# Mutations at the interface of a nanobody and a BON domain-containing protein

The target is a BON domain-containing protein from Actinomycetota.

Target sequence: MSDMANTAIDDRASAERVREHADELRAAAHEIGVTDVRLLDNGVVVVHSDDPGYRHVIALVGRARDIVGSYVHVITDDVPAAVGAPPL

Starting nanobody binder: QVQLVESGGGLVQSGDSLRLSCTASGRTSRPLYTGWYRQAPGKRRELVADIDIFGYTSYADSVKGRFTISRDNTKDTVYLQMNSLKPEDTAVYYCNANYIGSPDDYWGKGTQVTVSS

Co-folded model of the target and the binder:
């Protein structure tokens, strides 16, 4: 059964699936204007964004769904969960 | 800080319809993602349908054409319309959501759907 959650119940796209698309995701992030793209073990993407309204994060969520084929959750680097996330 | 409450489950016969609702409280922003999952006893939880902040939807192959996910922006509620129900749809249905600024998943406690032949 292929589904969007290849991992535990708290994930949508697995980190493995996200890494398979790393080049495309980094390119999309650059086009949108978010930087410092990183990836948590649970498949959540971390970015740095100067946009206080989260418009760039929302745009990347849309692009990432198109690229990966399933929902990819994206957060900004200003939360504790983002600390230590390695580069994508 | 967010509570998700599912409703609309019940016991129905094969061929019947049900509409499930997932209502969020405790947060003022719209979720980036809401998904309906189901789990039958002894089986893994599986994605049934989801909807993102843009309104794009996806469906498991087993429910395509029978189930429809939708959102009411004014009620903080996401619906799953389930038509042509089959005994194989018997499961506990859970809603799941992700929000801006949070790495956490939020899950409801689930609602039982039982479809008899």
């Amino acid at each position: 059964m292929s589904d969007m959650a290849n991992t535990a119940i708290d994930d949508r796209a697995s980190a493995e699936r996200v890494r398979e698309h790393a080049d495309e995701l980094r390119a999309a992030a650059h086009e949108i204007g978010v930087t410092d793209v990183r990836l948590l073990d649970n498949g959540v993407v971390v970015v740095h964004s100067d946009d206080p309204g989260y418009r760039h994060v929302i745009a990347l969520v849309g692009r990432a769904r198109d690229i990966v084929g399933s929902y990819v959750h994206v957060i900004t680097d200003d939360v504790p969960a983002a600390v230590g996330a390695p580069p994508l | 800080q967010v509570q998700l409450v599912e409703s609309g489950g019940g016991l129905v016969q094969s061929g019947d319809s049900l509409r499930l609702s997932c209502t969020a409280s405790g947060r003022t922003s719209r979720p980036l993602y809401t998904g309906w999952y189901r789990q039958a006893p002894g089986k893994r939880r599986e994605l049934v349908a989801d909807i993102d902040i843009f309104g794009y939807t996806s469906y498991a192959d087993s429910v395509k054409g029978r189930f429809t996910i939708s959102r009411d922006n004014t009620k903080d509620t996401v619906y799953l319309q389930m038509n042509s129900l089959k005994p194989e749809d018997t499961a506990v249905y859970y809603c799941n959501a992700n929000y801006i600024g949070s790495p956490d998943d939020y899950w409801g406690k689930g609602t039982q759907v039982t479809v008899s032949s």

All structures and binding outcomes here are computational predictions, and none has been measured.

Introduced into the starting binder, D52E/S58A is a setback for predicted binding. The binder's Asp52 and Ser58, both in CDR2, originally hold target Arg65 through a salt bridge and a hydrogen bond, respectively. Glutamate moves the charge outward and alanine removes the hydroxyl, so either could disturb this arrangement, but the variant cannot be placed reliably on the target. Neither mutation is kept.

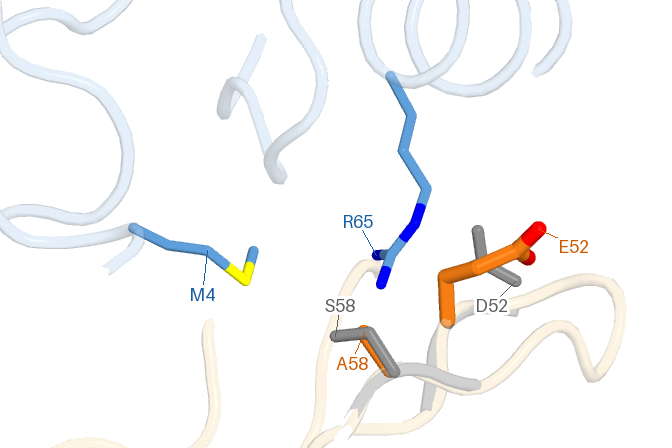
D52E/S58A laid onto the earlier pose near target Met4 and Arg65, with old side chains gray, new ones orange and target residues blue. Each close-up shows one of several predicted models, with close polar atoms joined by dashes; a bond that most other predictions lack is treated as absent in the text.

The starting binder next receives L32V/S58I, and the predicted outcome is a steep decline. Its Leu32, in CDR1, lies lightly against a target patch that includes Val61, Tyr71 and His73. Valine shortens that reach, while isoleucine cannot replace the serine's hydrogen bond to target Arg65. With no dependable model of the new complex, both explanations are tentative.

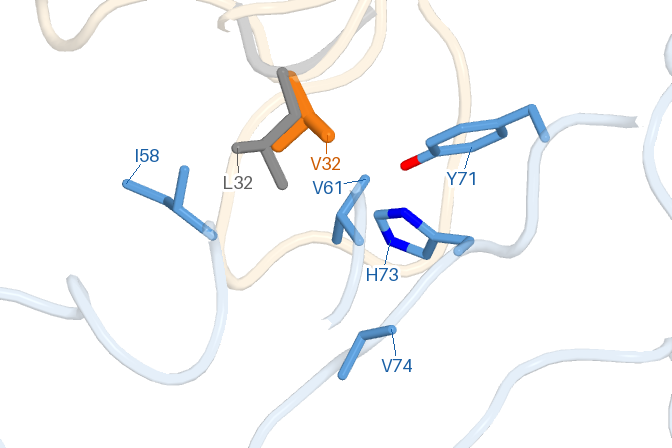
L32V beside target Ile58, Val61, Tyr71, His73 and Val74.

Against the starting binder, G101R is predicted to be about equivalent. Gly101 in CDR3 only grazes target Val79, whereas arginine rests against target Tyr54 and Val79, hydrogen-bonds to that tyrosine and forms a salt bridge with target Asp78. The binder's Ile100 loses its packing against target Ile58, which may offset these gains. The starting binder remains the best design so far.

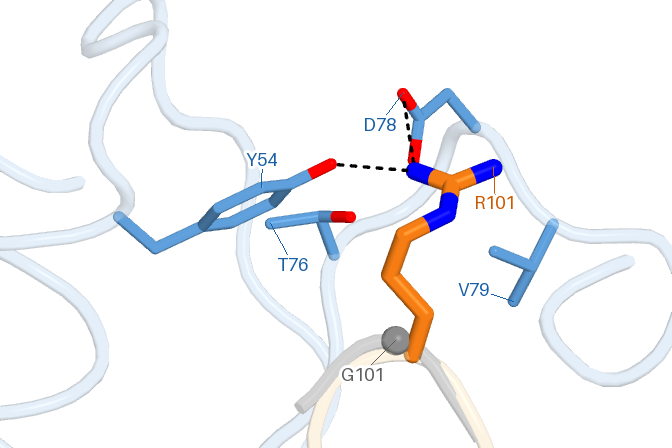
G101R beside target Tyr54, Thr76, Asp78 and Val79.

Given Y33W/D52E, predicted binding drops. The binder's Tyr33, in CDR1, originally lies against target Arg12 and Tyr71. Tryptophan may be too bulky there, or glutamate may be too long for the salt bridge to target Arg65. The variant has no trustworthy pose from which to judge.

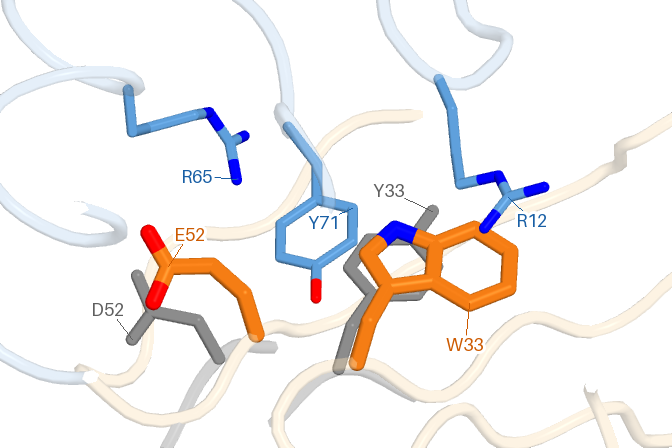
Y33W/D52E with target Arg12, Arg65 and Tyr71.

If the starting binder acquires G101M/D105K, the complex is expected to be less stable. Asp105 in CDR3 pairs with target Arg12, and lysine would turn that attraction into repulsion. This is a plausible cause, but the new binding geometry is uncertain, and methionine, replacing a glycine near target Val79, may also contribute.

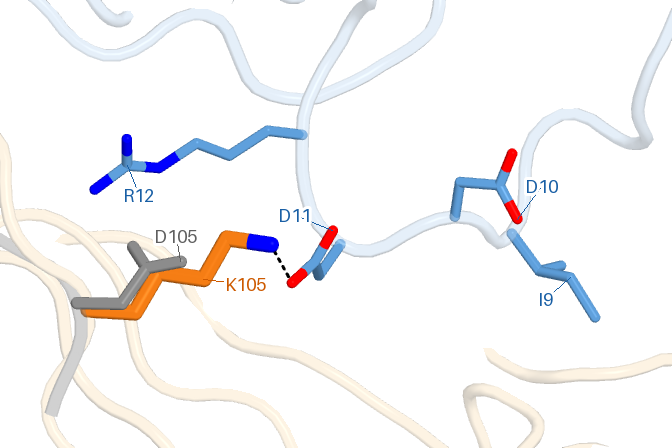
D105K near target Ile9, Asp10, Asp11 and Arg12.

Introduced alone, D52T is a neutral change for predicted binding. The salt bridge from this position to target Arg65 disappears, and the binder adopts a different pose in which threonine meets target Tyr54 and Ile58. The result therefore says little about whether the original pose can spare the aspartate, and the mutation is set aside.

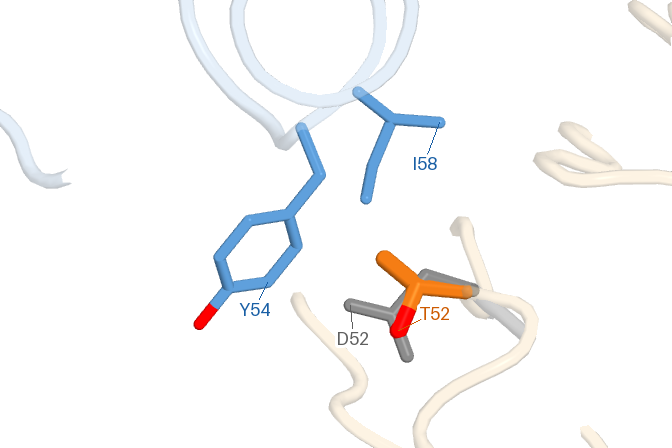
D52T near target Tyr54 and Ile58, with the old binder laid onto the new pose.

The starting binder is given F54T/G101R, and the predicted outcome is a large improvement. Phe54 in CDR2 presses against target Ile58 and Gly62, which the smaller threonine only brushes. Arg101 again lies against target Tyr54 and Val79 and pairs with Asp78. The binder's Leu32 gains packing against target His73, as does its Asp52 against target Tyr71, while its Ile100 leaves target Ile58. Since G101R alone is neutral, F54T appears to matter, by itself or together with the arginine. Removing a bulky ring from the target helix may let the binder settle better. This becomes the best design so far, and both mutations are carried forward.

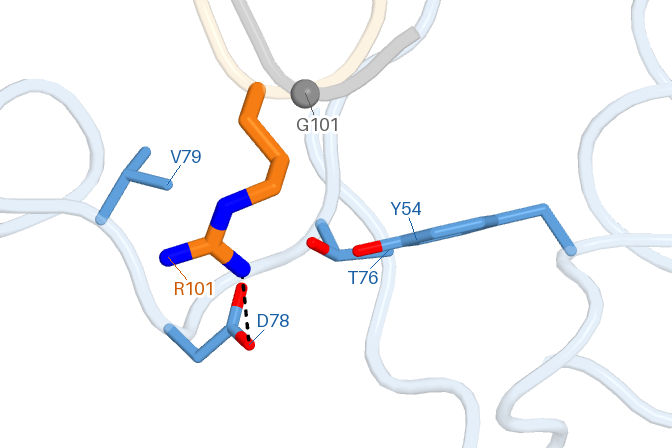
G101R in the F54T/G101R design, with target Tyr54, Asp78 and Val79.

Compared with the best design so far, P103L is computed to bind about equally well. Pro103 in CDR3 contacts target Ala81, and leucine reaches target Val44 as well. The binder's Leu32 loses its packing against target His73, possibly cancelling the added hydrophobic contact. Proline stays.

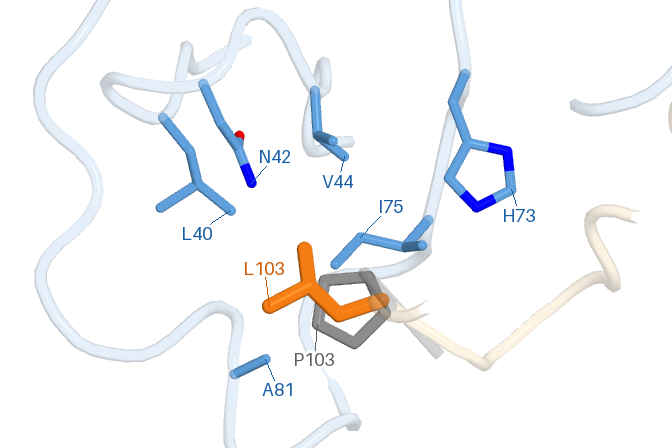
P103L among target Asn42, Val44, Ile75 and Ala81.

With D52G/N96F, predicted binding falls. Glycine gives up the aspartate's salt bridge to target Arg65 and its packing against target Tyr71, while CDR3 position 96 makes no lasting target contact before or after. The pose shifts, and although the binder's Asn98 gains a hydrogen bond to target Tyr71, packing is lost at target Ile9, Arg65 and His73. Losing the aspartate is a likely cause, though an indirect effect of phenylalanine is possible.

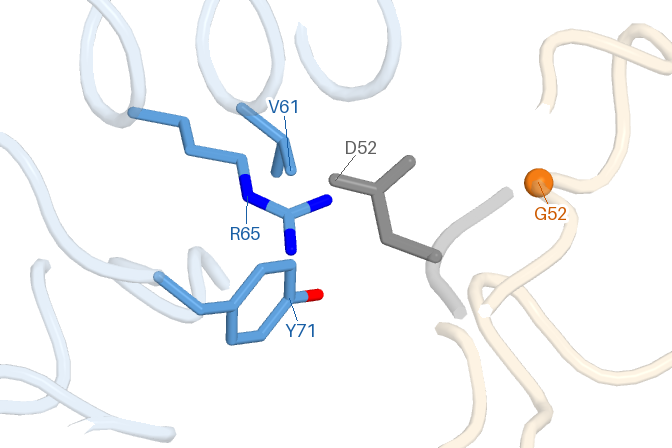
D52G near target Val61, Arg65 and Tyr71.

Assuming the binder acquires L32P, the modelled complex is far less stable. Leucine sits against target His73, whereas proline meets target Tyr71 in a shifted pose. Proline restricts the backbone and lacks an amide hydrogen, so it may reshape CDR1 as well as shorten its hydrophobic reach.

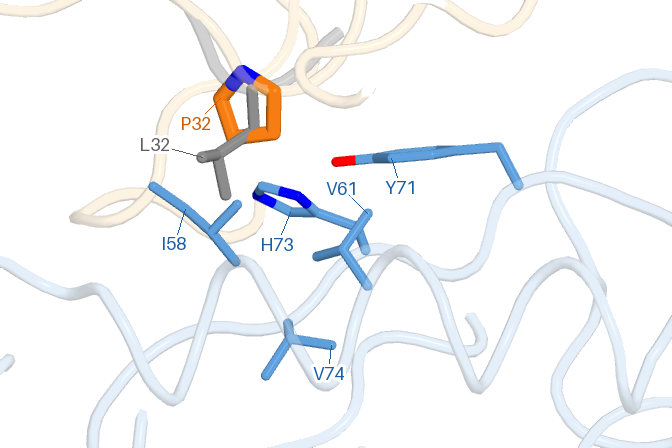
L32P beside target Val61, Tyr71 and His73.

Introduced into the best design so far, I53P/S102R is neutral for predicted binding. Proline keeps the isoleucine's contact with target Ile58 and adds Val61. Binder position 102 hydrogen-bonds to target His73 through its backbone, which probably explains why that bond survives. However, the binder's Leu32 no longer packs against target His73, and its Asp105 loses the salt bridge to target Arg12. The pair is not retained.

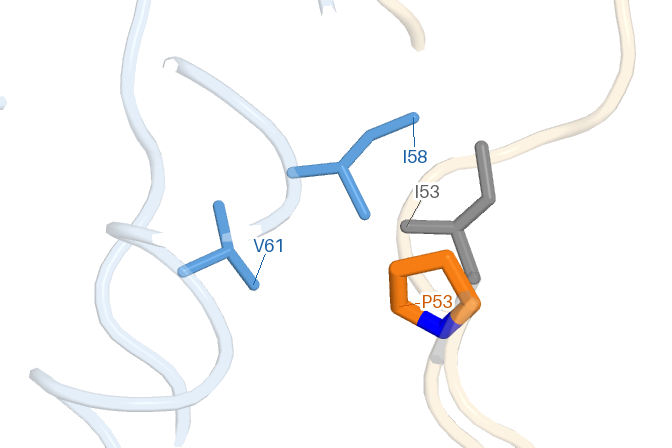
I53P beside target Ile58 and Val61.

The mutation S58N is made, and the predicted outcome is a decline. The binder's serine touches target Ile9 and hydrogen-bonds to target Arg65, whereas asparagine only skims that arginine. The pose shifts, the salt bridge from binder Asp52 breaks, and packing by binder Leu32 and Leu47 is lost, though its Asp105 gains packing against target Arg12. The network around target Arg65 seems to suit a short hydroxyl better than a longer amide.

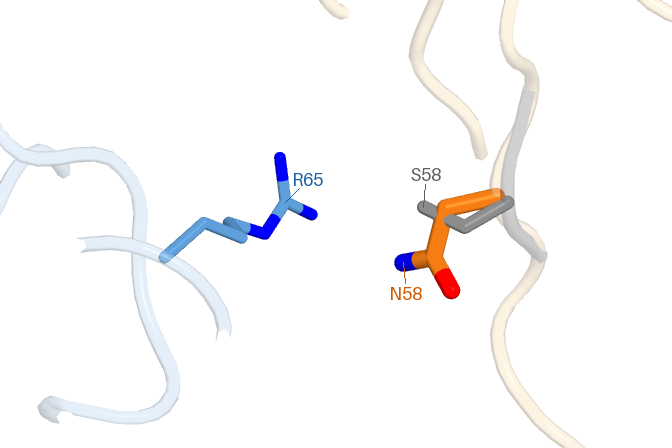
S58N near target Arg65, with the old binder laid onto the new pose.

Set against the best design so far, R101I is predicted to bind more weakly. Isoleucine cannot form the arginine's salt bridge with target Asp78 and scarcely reaches target Tyr54 and Val79. A new contact between binder Ile100 and target Val57 does not make up for this. Arginine's length and charge thus appear useful once the binder carries Thr54.

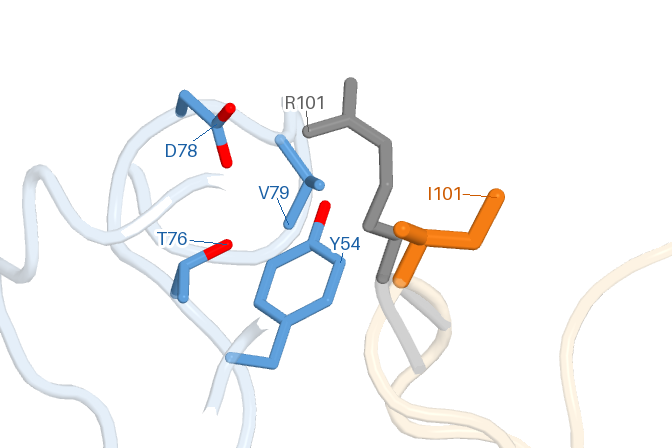
R101I beside target Tyr54, Asp78 and Val79.

Given R30K/I100V, predicted binding stays level. Position 30 in CDR1 has no persistent target contact with either side chain, and valine preserves the isoleucine's packing against target Tyr54. The binder's Leu32 and Arg101 lose packing against target His73 and Tyr54, respectively, at little apparent cost. Neither mutation is adopted.

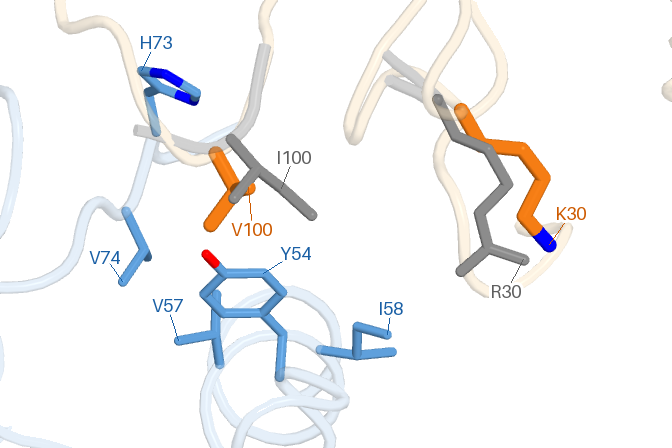
R30K/I100V with target Tyr54, Val57 and Ile58.

If the binder takes on Y59I, the complex is expected to be about as stable as before. Tyr59 in CDR2 makes only glancing contact with target Ile9, and isoleucine makes no consistent contact, so there seems little to lose. Tyrosine remains.

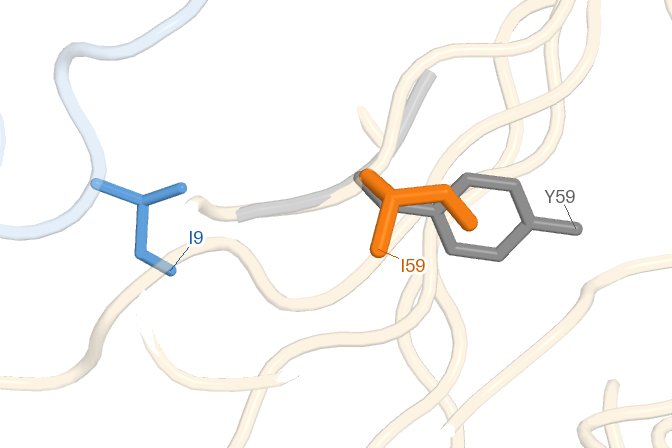
Y59I near target Ile9.

Introduced into the best design so far, Y33R is an improvement for predicted binding. Arginine lies against target Tyr71, as the tyrosine did. Elsewhere, binder Ile100 gains packing against target Val57, and binder Arg101 loses it against target Tyr54. A positive charge can interact favorably with an aromatic ring, but the contacts do not clearly explain the gain. Y33R is carried forward with F54T/G101R.

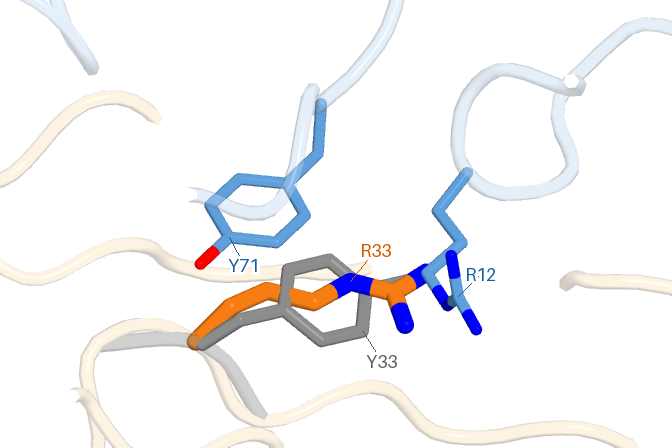
Y33R beside target Arg12 and Tyr71.

This design then receives I53F/T54Q, and the predicted outcome is a sharp decline. Phenylalanine keeps the isoleucine's contact with target Ile58, and glutamine now presses where threonine only brushed. The binder's Asp52 loses its hold on target Arg65 and Tyr71, its Tyr37 loses a hydrogen bond to target Asp11, and its Arg33 comes close to the similarly charged target Arg65. Added bulk against the helix may upset these polar contacts, though neither mutation can be singled out.

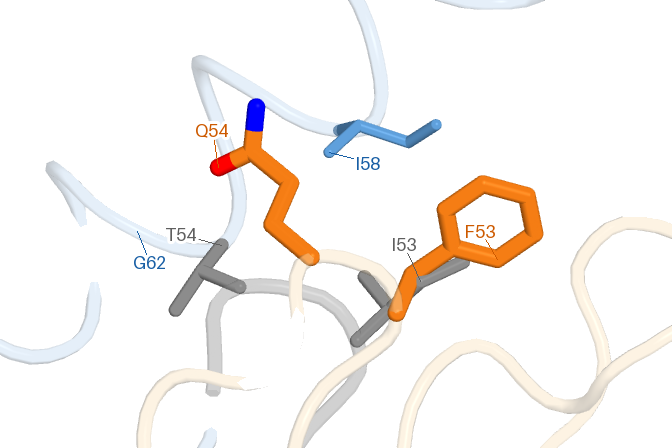
I53F/T54Q beside target Ile58 and Gly62.

Relative to the best design so far, R30I/I100F is predicted to bind more strongly. Ile100 in CDR3 contacts target Tyr54 and Val57, whereas phenylalanine spans target Tyr54 and Ile58. The binder's Leu32 now meets target Val57, its Arg101 regains packing against target Tyr54, and its framework Arg44 pairs with target Asp10. The ring may fill this hydrophobic patch better, but binder position 30, though still without a steady contact, could act indirectly. Both mutations are kept.

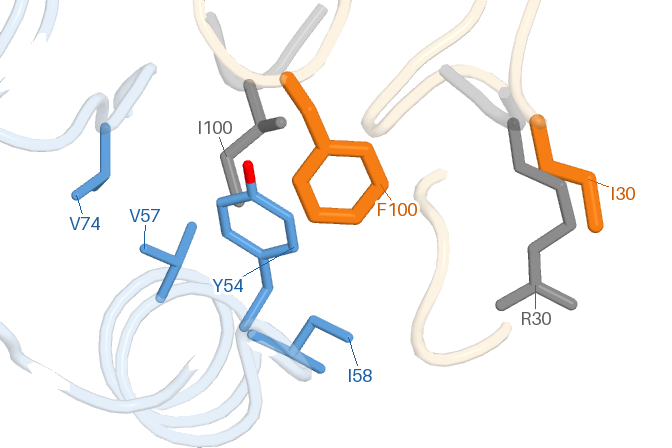
R30I/I100F with target Tyr54, Val57, Ile58 and Val74.

With P103N added, predicted binding drops. The binder's proline here rests against target Val44 and Ala81 and makes a backbone hydrogen bond to target Asn42. Asparagine still bonds to Asn42 and touches Ala81 but loses Val44, and binder Leu47 loses packing against target Asp11. Since leucine was tolerated earlier, nonpolar character may matter more here than proline's rigidity. Proline is retained.

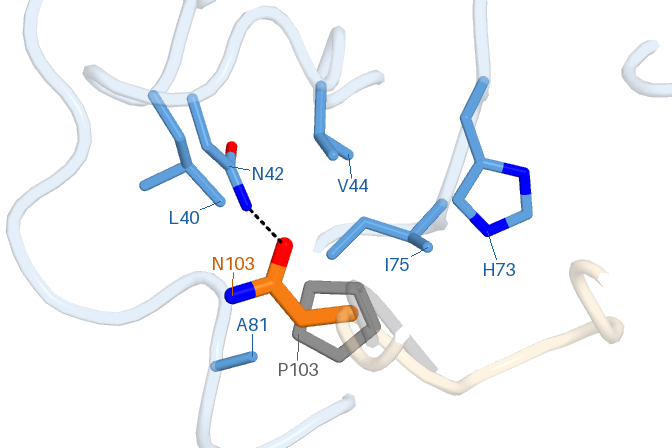
P103N among target Asn42, Val44, Ile75 and Ala81.

The best design overall carries R30I/Y33R/F54T/I100F/G101R. It is predicted to bind far better than the starting binder, and its interface is modelled with confidence.

Final sequence: QVQLVESGGGLVQSGDSLRLSCTASGRTSIPLRTGWYRQAPGKRRELVADIDITGYTSYADSVKGRFTISRDNTKDTVYLQMNSLKPEDTAVYYCNANYFRSPDDYWGKGTQVTVSS

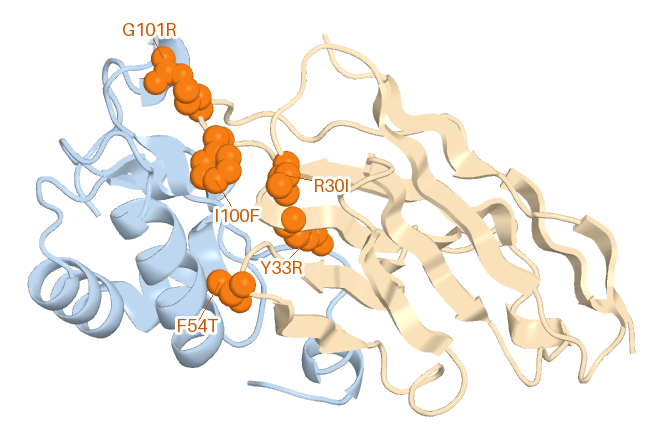
The whole final complex, with the target pale blue, the binder pale orange and side chains that differ from the start as orange spheres.

The predictions favor a binder that surrounds target Arg65 with short polar side chains: Asp50 and Asp52 for salt bridges and Ser58 for a hydrogen bond, with Tyr56 packed alongside. The target loop from Ile9 to Arg12 is met by the binder's framework Tyr37, Arg44 and Leu47 and by its acidic Asp105. In CDR1, the models favor leucine at 32, against target Val57 and His73, and arginine at 33, against target Tyr71.

In CDR3, the favored arrangement has Asn98 against target Tyr71 and His73, and backbone hydrogen bonds from positions 99 and 102 to that histidine. It places a hydrophobic side chain at 100 against target Tyr54 and Ile58, a long positive one at 101 toward target Asp78, and a nonpolar one at 103 near target Val44 and Ala81. Arginine at binder position 101 shows its predicted benefit alongside a small threonine at 54.

The predictions argue against proline at binder position 32, replacing its Ser58, isoleucine at 101 and asparagine at 103. Less certainly, because the mutations come in pairs, they also disfavor added bulk at 53 and 54 together, glutamate or glycine at 52, and a positive charge at 105.